Tracing mutations across a minibinder's interface

The surface covered by this 92-residue helical minibinder combined a partly hydrophobic loop with a neighboring helical stretch bearing both acidic and basic side chains. It belonged to 2-C-methyl-D-erythritol 2,4-cyclodiphosphate synthase from the PVC group of bacteria.

Target sequence: MRIGYGYDSHVFDAAKPLVLGGVLIPDAPGLKAHSDGDVLLHALIDALFGAIAHGDIGSHFPDADPRWAGADSTVLLAAAVAEVRSAGHEVENLDCTVICEKPRLRPHVDAIRARLSQLLSIPVGCVSVKGKTNEKMDDVGAGRGIVAHAVVLLR

Starting binder sequence: QKEFEILLEEFEKARSDKEAMRTAFAFIALTLSEKARPYFGKKGSKRLREAYREVYDYALKTLESEDPEEIRKDRPEFRKLLKEFERALREQ

Folding the sequences together gives this model.
Amino acid sequence: MRIGYGYDSHVFDAAKPLVLGGVLIPDAPGLKAHSDGDVLLHALIDALFGAIAHGDIGSHFPDADPRWAGADSTVLLAAAVAEVRSAGHEVENLDCTVICEKPRLRPHVDAIRARLSQLLSIPVGCVSVKGKTNEKMDDVGAGRGIVAHAVVLLR
Amino acid sequence: QKEFEILLEEFEKARSDKEAMRTAFAFIALTLSEKARPYFGKKGSKRLREAYREVYDYALKTLESEDPEEIRKDRPEFRKLLKEFERALREQ
Repeated sequence: MRIGYGYDSHVFDAAKPLVLGGVLIPDAPGLKAHSDGDVLLHALIDALFGAIAHGDIGSHFPDADPRWAGADSTVLLAAAVAEVRSAGHEVENLDCTVICEKPRLRPHVDAIRARLSQLLSIPVGCVSVKGKTNEKMDDVGAGRGIVAHAVVLLR
Repeated sequence: QKEFEILLEEFEKARSDKEAMRTAFAFIALTLSEKARPYFGKKGSKRLREAYREVYDYALKTLESEDPEEIRKDRPEFRKLLKEFERALREQ
């Protein structure tokens, strides 16, 4: 078995829609990124590459590569999952934390868990997503962006 | 169009209003988000964004409801919102 950990952060960009875990979240500003800004999927991709010791999301999907400009992060995730499977592993379970003051994540958790379950081909009972605020500390606590952490176990 | 009919069939088949709520929210997560995503950041997508929001908010409100009778009586509204979303998507 192998463990992987991933982290990502982005500042808000009100001109973009918010996508978290492959789910469009209405009535919230999106995140500034070269891709769609799905900070939760980015943290998960980072964790997957970490679990197979294949570097990080940035080394596989560089910002300078025009193939990924505006990319749907579910496509990047599918590529990362394919590499995990090529290395002879499968995802066992996933635990995520999303830190932001707004939007409140709790109402969206079930939709995000369902989407991640589909994207990873694992039971929804193997997907945990938690929302937290940063208690008004630092840039996230000031409402300037979103941070995501992901831990994945491979079998 | 076939995916929307499949959802409506599964929604009607649900043995409880909580099953119907979870089916709707899963459909939003698995299907509507994916279909709307290519257009959401583009000019002229305001109608689609509003239609998506309406379907999303309805499903979320239904999922949070403790009253099964309220959920059942609102099923025609879900069909209406879903048809509006489908139309807005086609106009893209």

All structures and binding effects described here were computed, not measured. Each mutant was made from, and compared with, the best design so far, called the template. Mutated residues always belong to the binder, and the partners they touch belong to the target.

The first mutant changed Ala29 to Val and Glu64 to Ile, two positions without lasting target contact. Its predicted affinity was maintained. Neither new side chain engaged the target, although binder Leu63 settled against Asp110. The starting design remained the template.

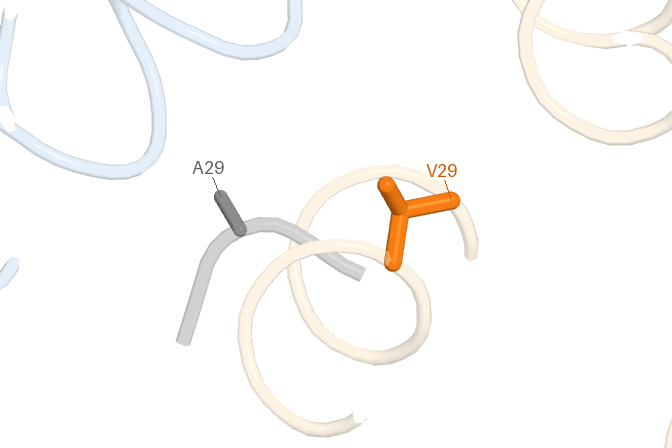
Ala29 to Val, overlaid on the new pose, with the old side chain gray and the new orange; target residues, blue elsewhere, are too distant to appear. The close-ups each come from a single predicted structure, whose polar contacts are dashed; only those that persist from model to model count as bonds in the text.

Next, Arg53 went to Met and Tyr56 to Ser. Arg53 had touched Pro26 and formed a salt bridge with Asp27, while Tyr56 lay against Val23 and Pro26 and hydrogen-bonded to His108. Modelled affinity was lower than the template's. No reliable pose emerged, plausibly because a charge pair and an aromatic ring disappeared together.

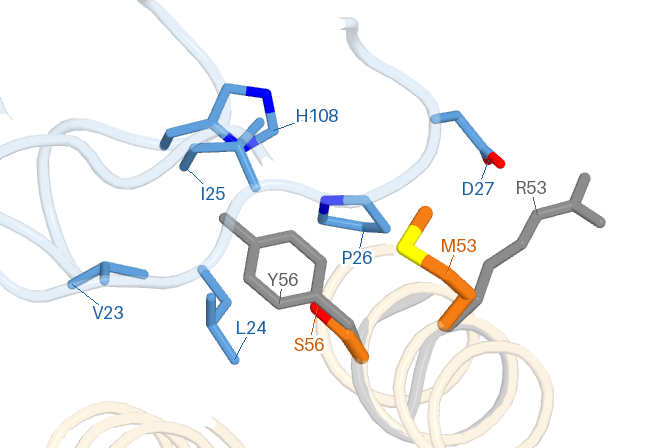
Tyr56 to Ser and Arg53 to Met, overlaid on the template's pose near target Val23, Pro26, Asp27 and His108.

Phe40 to His came with Leu63 to Gln. Phe40 had rested on Pro17 and Leu24, whereas Leu63 only grazed Asp110. In silico, affinity was on par with the template, which was retained. His40 kept both partners, suggesting that another ring could serve there, and Gln63 brushed Pro107 and Asp110. Binder Arg37 left Val19 and approached the target's like-charged Arg115.

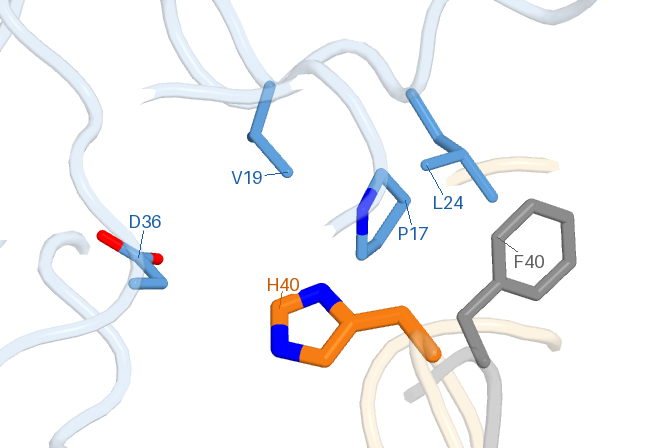
Phe40 to His beside target Pro17, Val19 and Leu24.

Arg37 to Leu was paired with Phe40 to Tyr. Arg37 had touched Val19 and formed salt bridges with Asp36 and Asp72, while Phe40 met Pro17 and Leu24. The predicted grip tightened, and this mutant became the template. Leu37 covered Val19 and Leu24, and Tyr40 preserved the ring's contacts. Hydrophobic packing may have suited this loop better than salt bridges, which carry a desolvation cost, but neither mutation was tested alone.

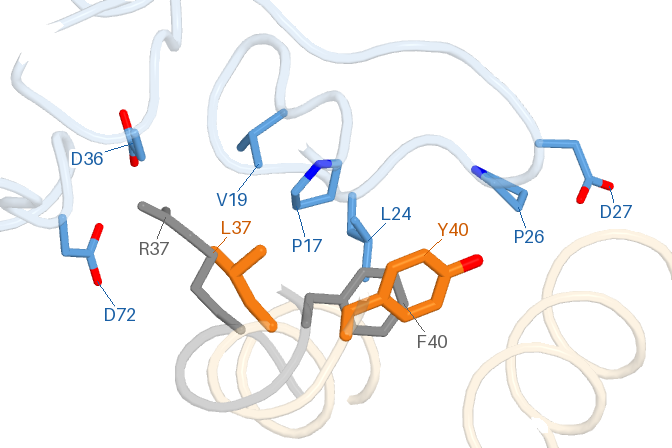
Arg37 to Leu and Phe40 to Tyr among target Pro17, Val19, Leu24, Asp36 and Asp72.

Leu37, on Val19 and Leu24, then went to Ile, and Tyr52 to Met. Tyr52 had lain against Leu24 and Pro26, hydrogen-bonding to the Leu24 backbone. Predicted affinity decreased sharply, and the binder could not be placed with confidence. Methionine lacks tyrosine's ring and hydroxyl, a likely cost, though isoleucine's shape may also have mattered.

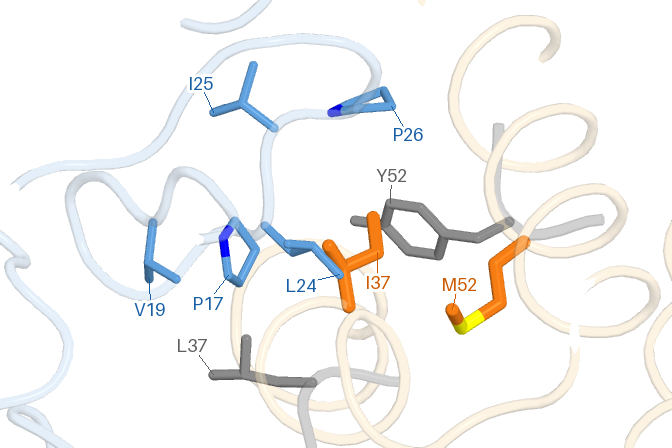
Tyr52 to Met and Leu37 to Ile, overlaid on the template's pose near target Val19, Leu24 and Pro26.

Another mutant combined Tyr40 to Ile with Tyr52 to Met, replacing two rings that shared Leu24 and touched Pro17 and Pro26, respectively. Its computed affinity was lower than the template's. The pose was uncertain, but the result hinted that this target loop favored aromatic partners.

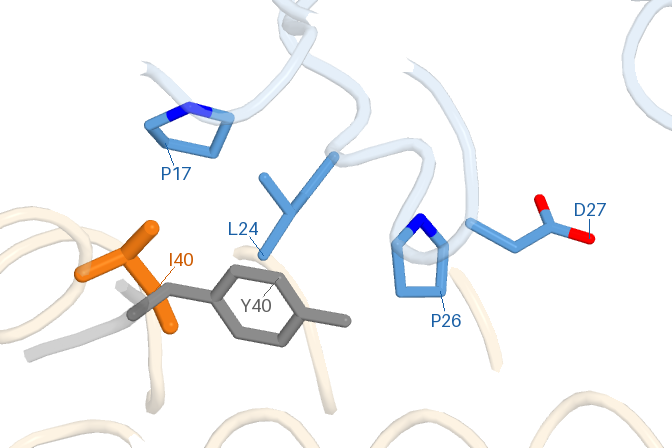
Tyr40 to Ile near target Pro17, Leu24 and Pro26.

Leu30 to Val accompanied Arg53 to Lys. Leu30 had contacted Arg115 and Gln118, and Arg53 had engaged Pro26 and Asp27. In silico, affinity improved over the template, and both mutations were carried forward. Val30 sat against Ala114 and Arg115, Lys53 retained the packing and salt bridge, and binder Tyr56 lost touch with Val23. The smaller valine perhaps fitted the target helix better, although lysine could have contributed.

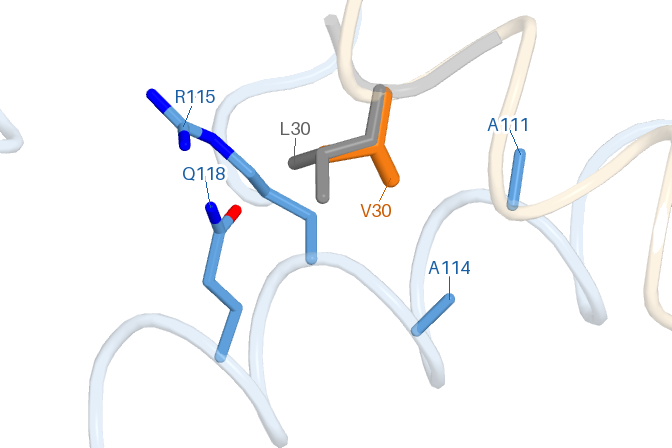
Leu30 to Val facing target Ala111, Ala114, Arg115 and Gln118.

Glu34, salt-bridged to Arg115, was changed to Met, while Tyr56, on Pro26 and His108, became Arg. The modelled grip was far looser than before. No dependable pose was found, but removing an acid and adding a base may have been unfavorable near target Arg115 and His108.

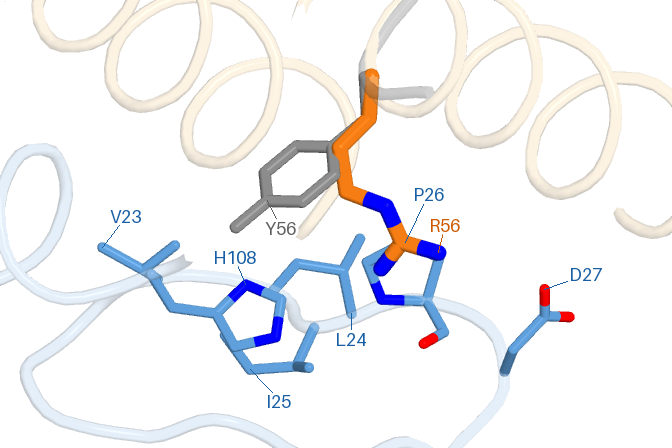
Tyr56 to Arg, overlaid on the template's pose near target Val23, Pro26 and His108.

Ala26 to Tyr was tried with Tyr56 to His. Ala26 had touched Asp110, and Tyr56 had spanned Pro26 and His108. Predicted affinity decreased greatly. The binder's Tyr26 still met only Asp110, while His56 kept Pro26 but lost both packing and hydrogen bonding with His108. Histidine was probably too short to bridge loop and helix, though the added bulk at binder position 26 could share the blame.

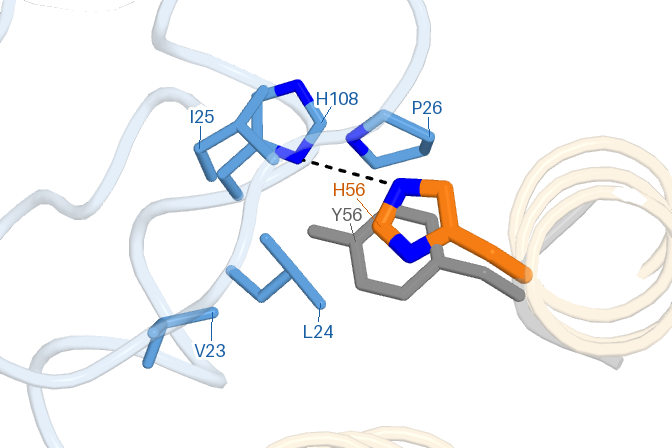
Tyr56 to His beside target Val23, Pro26 and His108.

Ser33 to Met and Tyr52 to Met altered two residues that hydrogen-bonded to the backbone of Leu24. Compared with the template's, modelled affinity was much lower, with no trustworthy pose. Methionine side chains could hardly replace those bonds. All three mutants containing Met52 had fared poorly, implicating that mutation without isolating it.

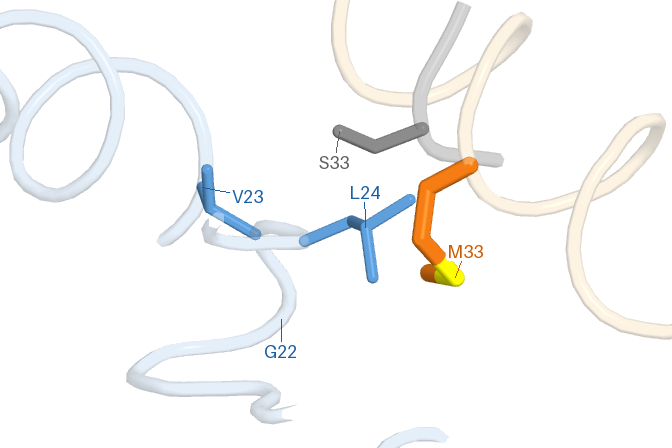
Ser33 to Met near target Gly22, Val23 and Leu24.

Leu60 to Ile was combined with Leu63 to Ile. Leu60 had rested on Pro107, while Leu63 had no consistent partner. In silico, affinity improved greatly, making this the template. Ile60 stayed on Pro107, Ile63 reached Asp110, and binder Phe27 gained Ala114, Gln118 and Val124. Binder Asp57 also no longer sat near the target's like-charged Asp27. Branching closer to the backbone may have reseated the binder, spreading the effect beyond the mutated sites.

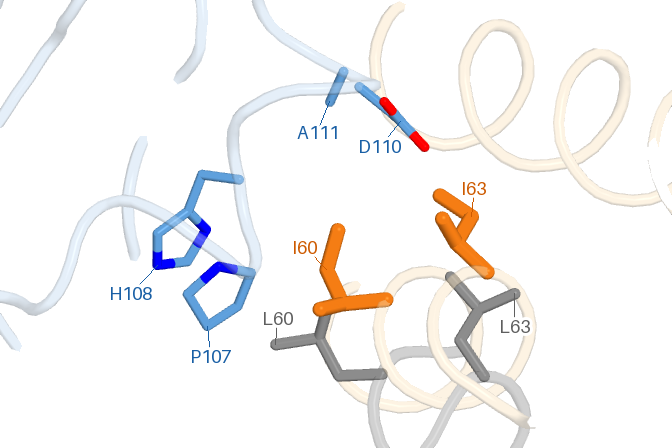
Leu60 to Ile and Leu63 to Ile facing target Pro107, His108, Asp110 and Ala111.

Leu37 to Arg and Ile60 to Leu restored two starting residues at positions touching Leu24 and Pro107, respectively. The predicted grip loosened. Arg37 recovered Val19 and its salt bridges with Asp36 and Asp72, and Leu60 still met Pro107. The regained charge pairs apparently did not make up for what the two reversions cost.

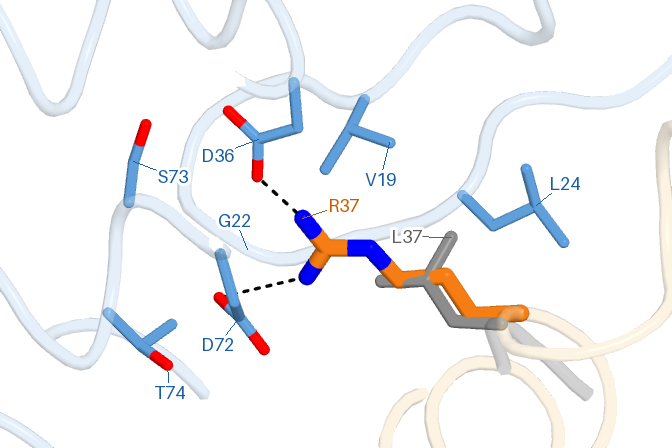
Leu37 to Arg among target Val19, Leu24, Asp36 and Asp72.

Thr23, which had no stable target contact, went to Glu, and Ile60, on Pro107, went to Leu. Computed affinity decreased steeply. Glu23 found no partner and Leu60 kept Pro107, but binder Phe27 lost its packing and binder Asp57 again neared target Asp27. This reversal suggested that position 60 helped set how the binder sat.

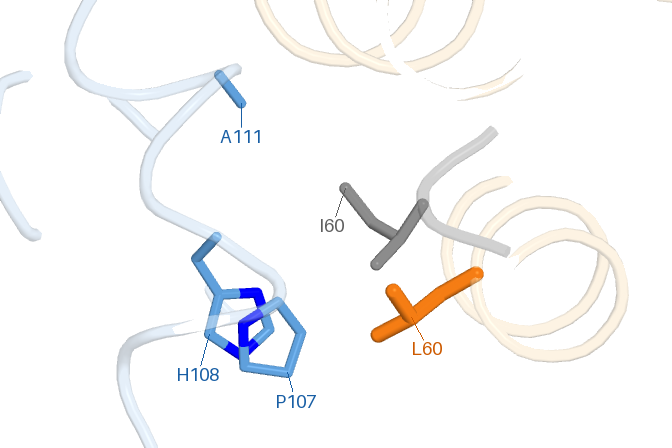
Ile60 to Leu beside target Pro107, His108 and Ala111.

Glu34 to Gln and Ile60 to Val changed the residues that paired with Arg115 and rested on Pro107. Predicted affinity seemed about the same, so the template stayed. Gln34 lay against Arg115 without a salt bridge, and Val60 held Pro107. That charge pair appeared dispensable, and valine, beta-branched like isoleucine, looked an adequate substitute.

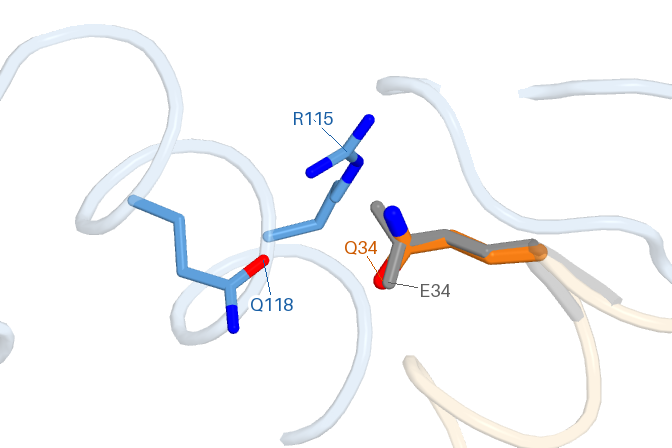
Glu34 to Gln near target Arg115 and Gln118.

Glu34 to Gln was then paired with Ile60 to Leu, again at the Arg115 and Pro107 contacts. In silico, affinity declined strongly relative to the template. Gln34 and Leu60 kept those partners, minus the salt bridge. Only leucine versus valine separated this mutant from the previous one, pointing to a preference for beta-branching at position 60 that the contacts alone did not reveal.

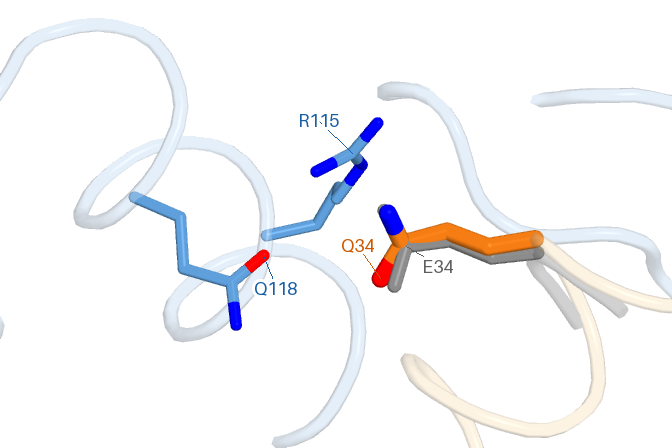
Glu34 to Gln in the Leu60 mutant, with target Arg115 and Gln118.

Asp74 to Leu, in a binder loop, and Glu84 to Lys, in its fourth helix, changed residues without persistent target contacts. The modelled grip became far looser. Neither replacement engaged the target, so the contacts left this result unexplained.

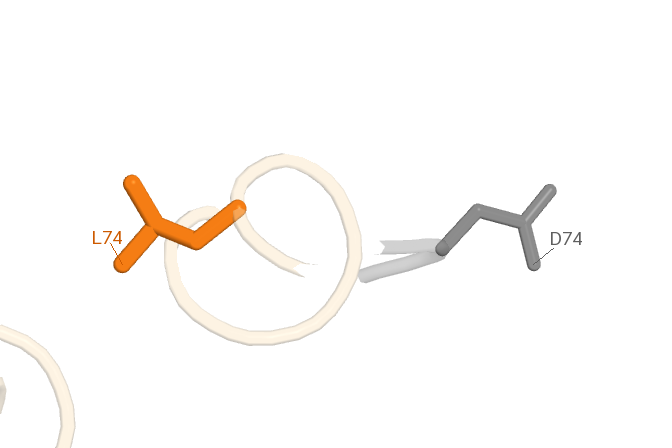
Asp74 to Leu, overlaid on the new pose, with no target residue close enough to draw.

Ile60 to Leu, at Pro107, was also combined with Glu86 to Arg, at a position with no regular partner. Predicted affinity decreased sharply. Leu60 retained Pro107 and Arg86 stayed unengaged. Binder Tyr40 gained Lys16, Val19 and a hydrogen bond to the Asp36 backbone, but binder Phe27 again lost its packing. Gains on the target's loops apparently could not offset losses on its helices.

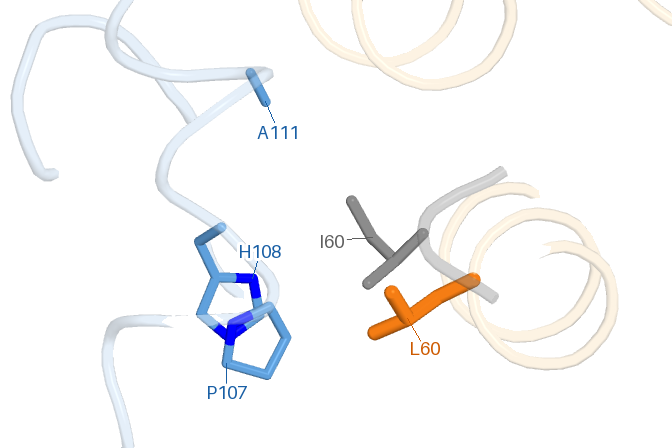
Ile60 to Leu in the Arg86 mutant, with target Pro107, His108 and Ala111.

Phe27 to Tyr came with Tyr56 to Asn. Phe27 had covered Ala114, Gln118 and Val124, and Tyr56 had touched Val23, Pro26 and His108. Modelled affinity was lower than the template's. Tyr27 kept only Ala114 and Asn56 only Pro26. Binder Ile63 left Asp110, although binder Glu64 gained a salt bridge with Arg104. Reduced packing at either mutated site could explain the decline.

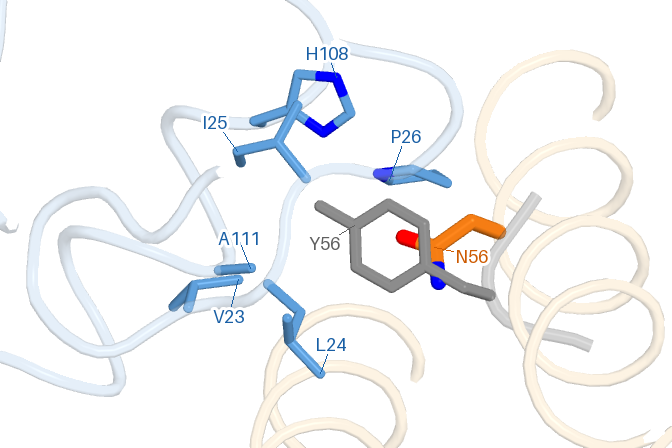
Tyr56 to Asn near target Val23, Pro26 and His108.

The best design carried Leu30 to Val, Arg37 to Leu, Phe40 to Tyr, Arg53 to Lys, Leu60 to Ile and Leu63 to Ile. Its predicted binding was far better than the starting design's, and its interface was modelled with confidence.

Final binder sequence: QKEFEILLEEFEKARSDKEAMRTAFAFIAVTLSEKALPYYGKKGSKRLREAYKEVYDYAIKTIESEDPEEIRKDRPEFRKLLKEFERALREQ

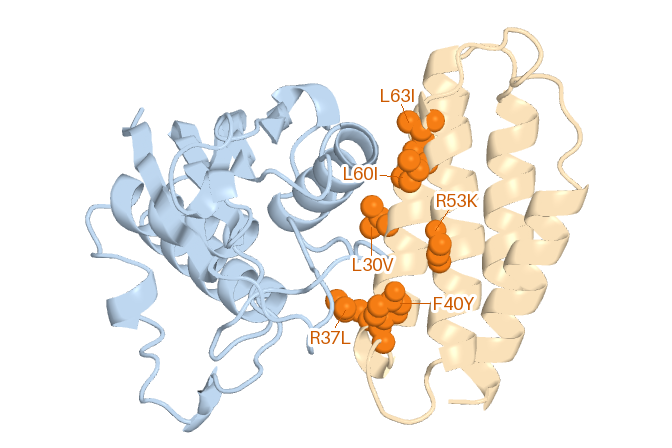
The final complex, with the target pale blue, the binder pale orange and the mutated side chains as orange spheres.

Against the target's loop, the predictions favored hydrophobic packing anchored by hydroxyl groups. Binder Leu37 and a ring at position 40 covered Leu24 and Pro17, binder Ser33 and Tyr52 hydrogen-bonded to the Leu24 backbone, and a basic residue at 53 paired with Asp27. Binder Tyr56 linked that loop to His108.

Along the target's helices, they favored a beta-branched residue at binder position 60 on Pro107, the best-isolated preference. Supporting it were Ile63 on Asp110, a compact Val30 by Ala114 and Arg115, and Phe27 across Ala114, Gln118 and Val124. Binder Arg22 paired with Asp110 but was never varied, and position 34 seemed to accept Glu or Gln. The predictions argued against leucine at 60, replacing Tyr52 or Tyr56, trading packing for salt bridges, and assuming that residues outside the interface were free to change.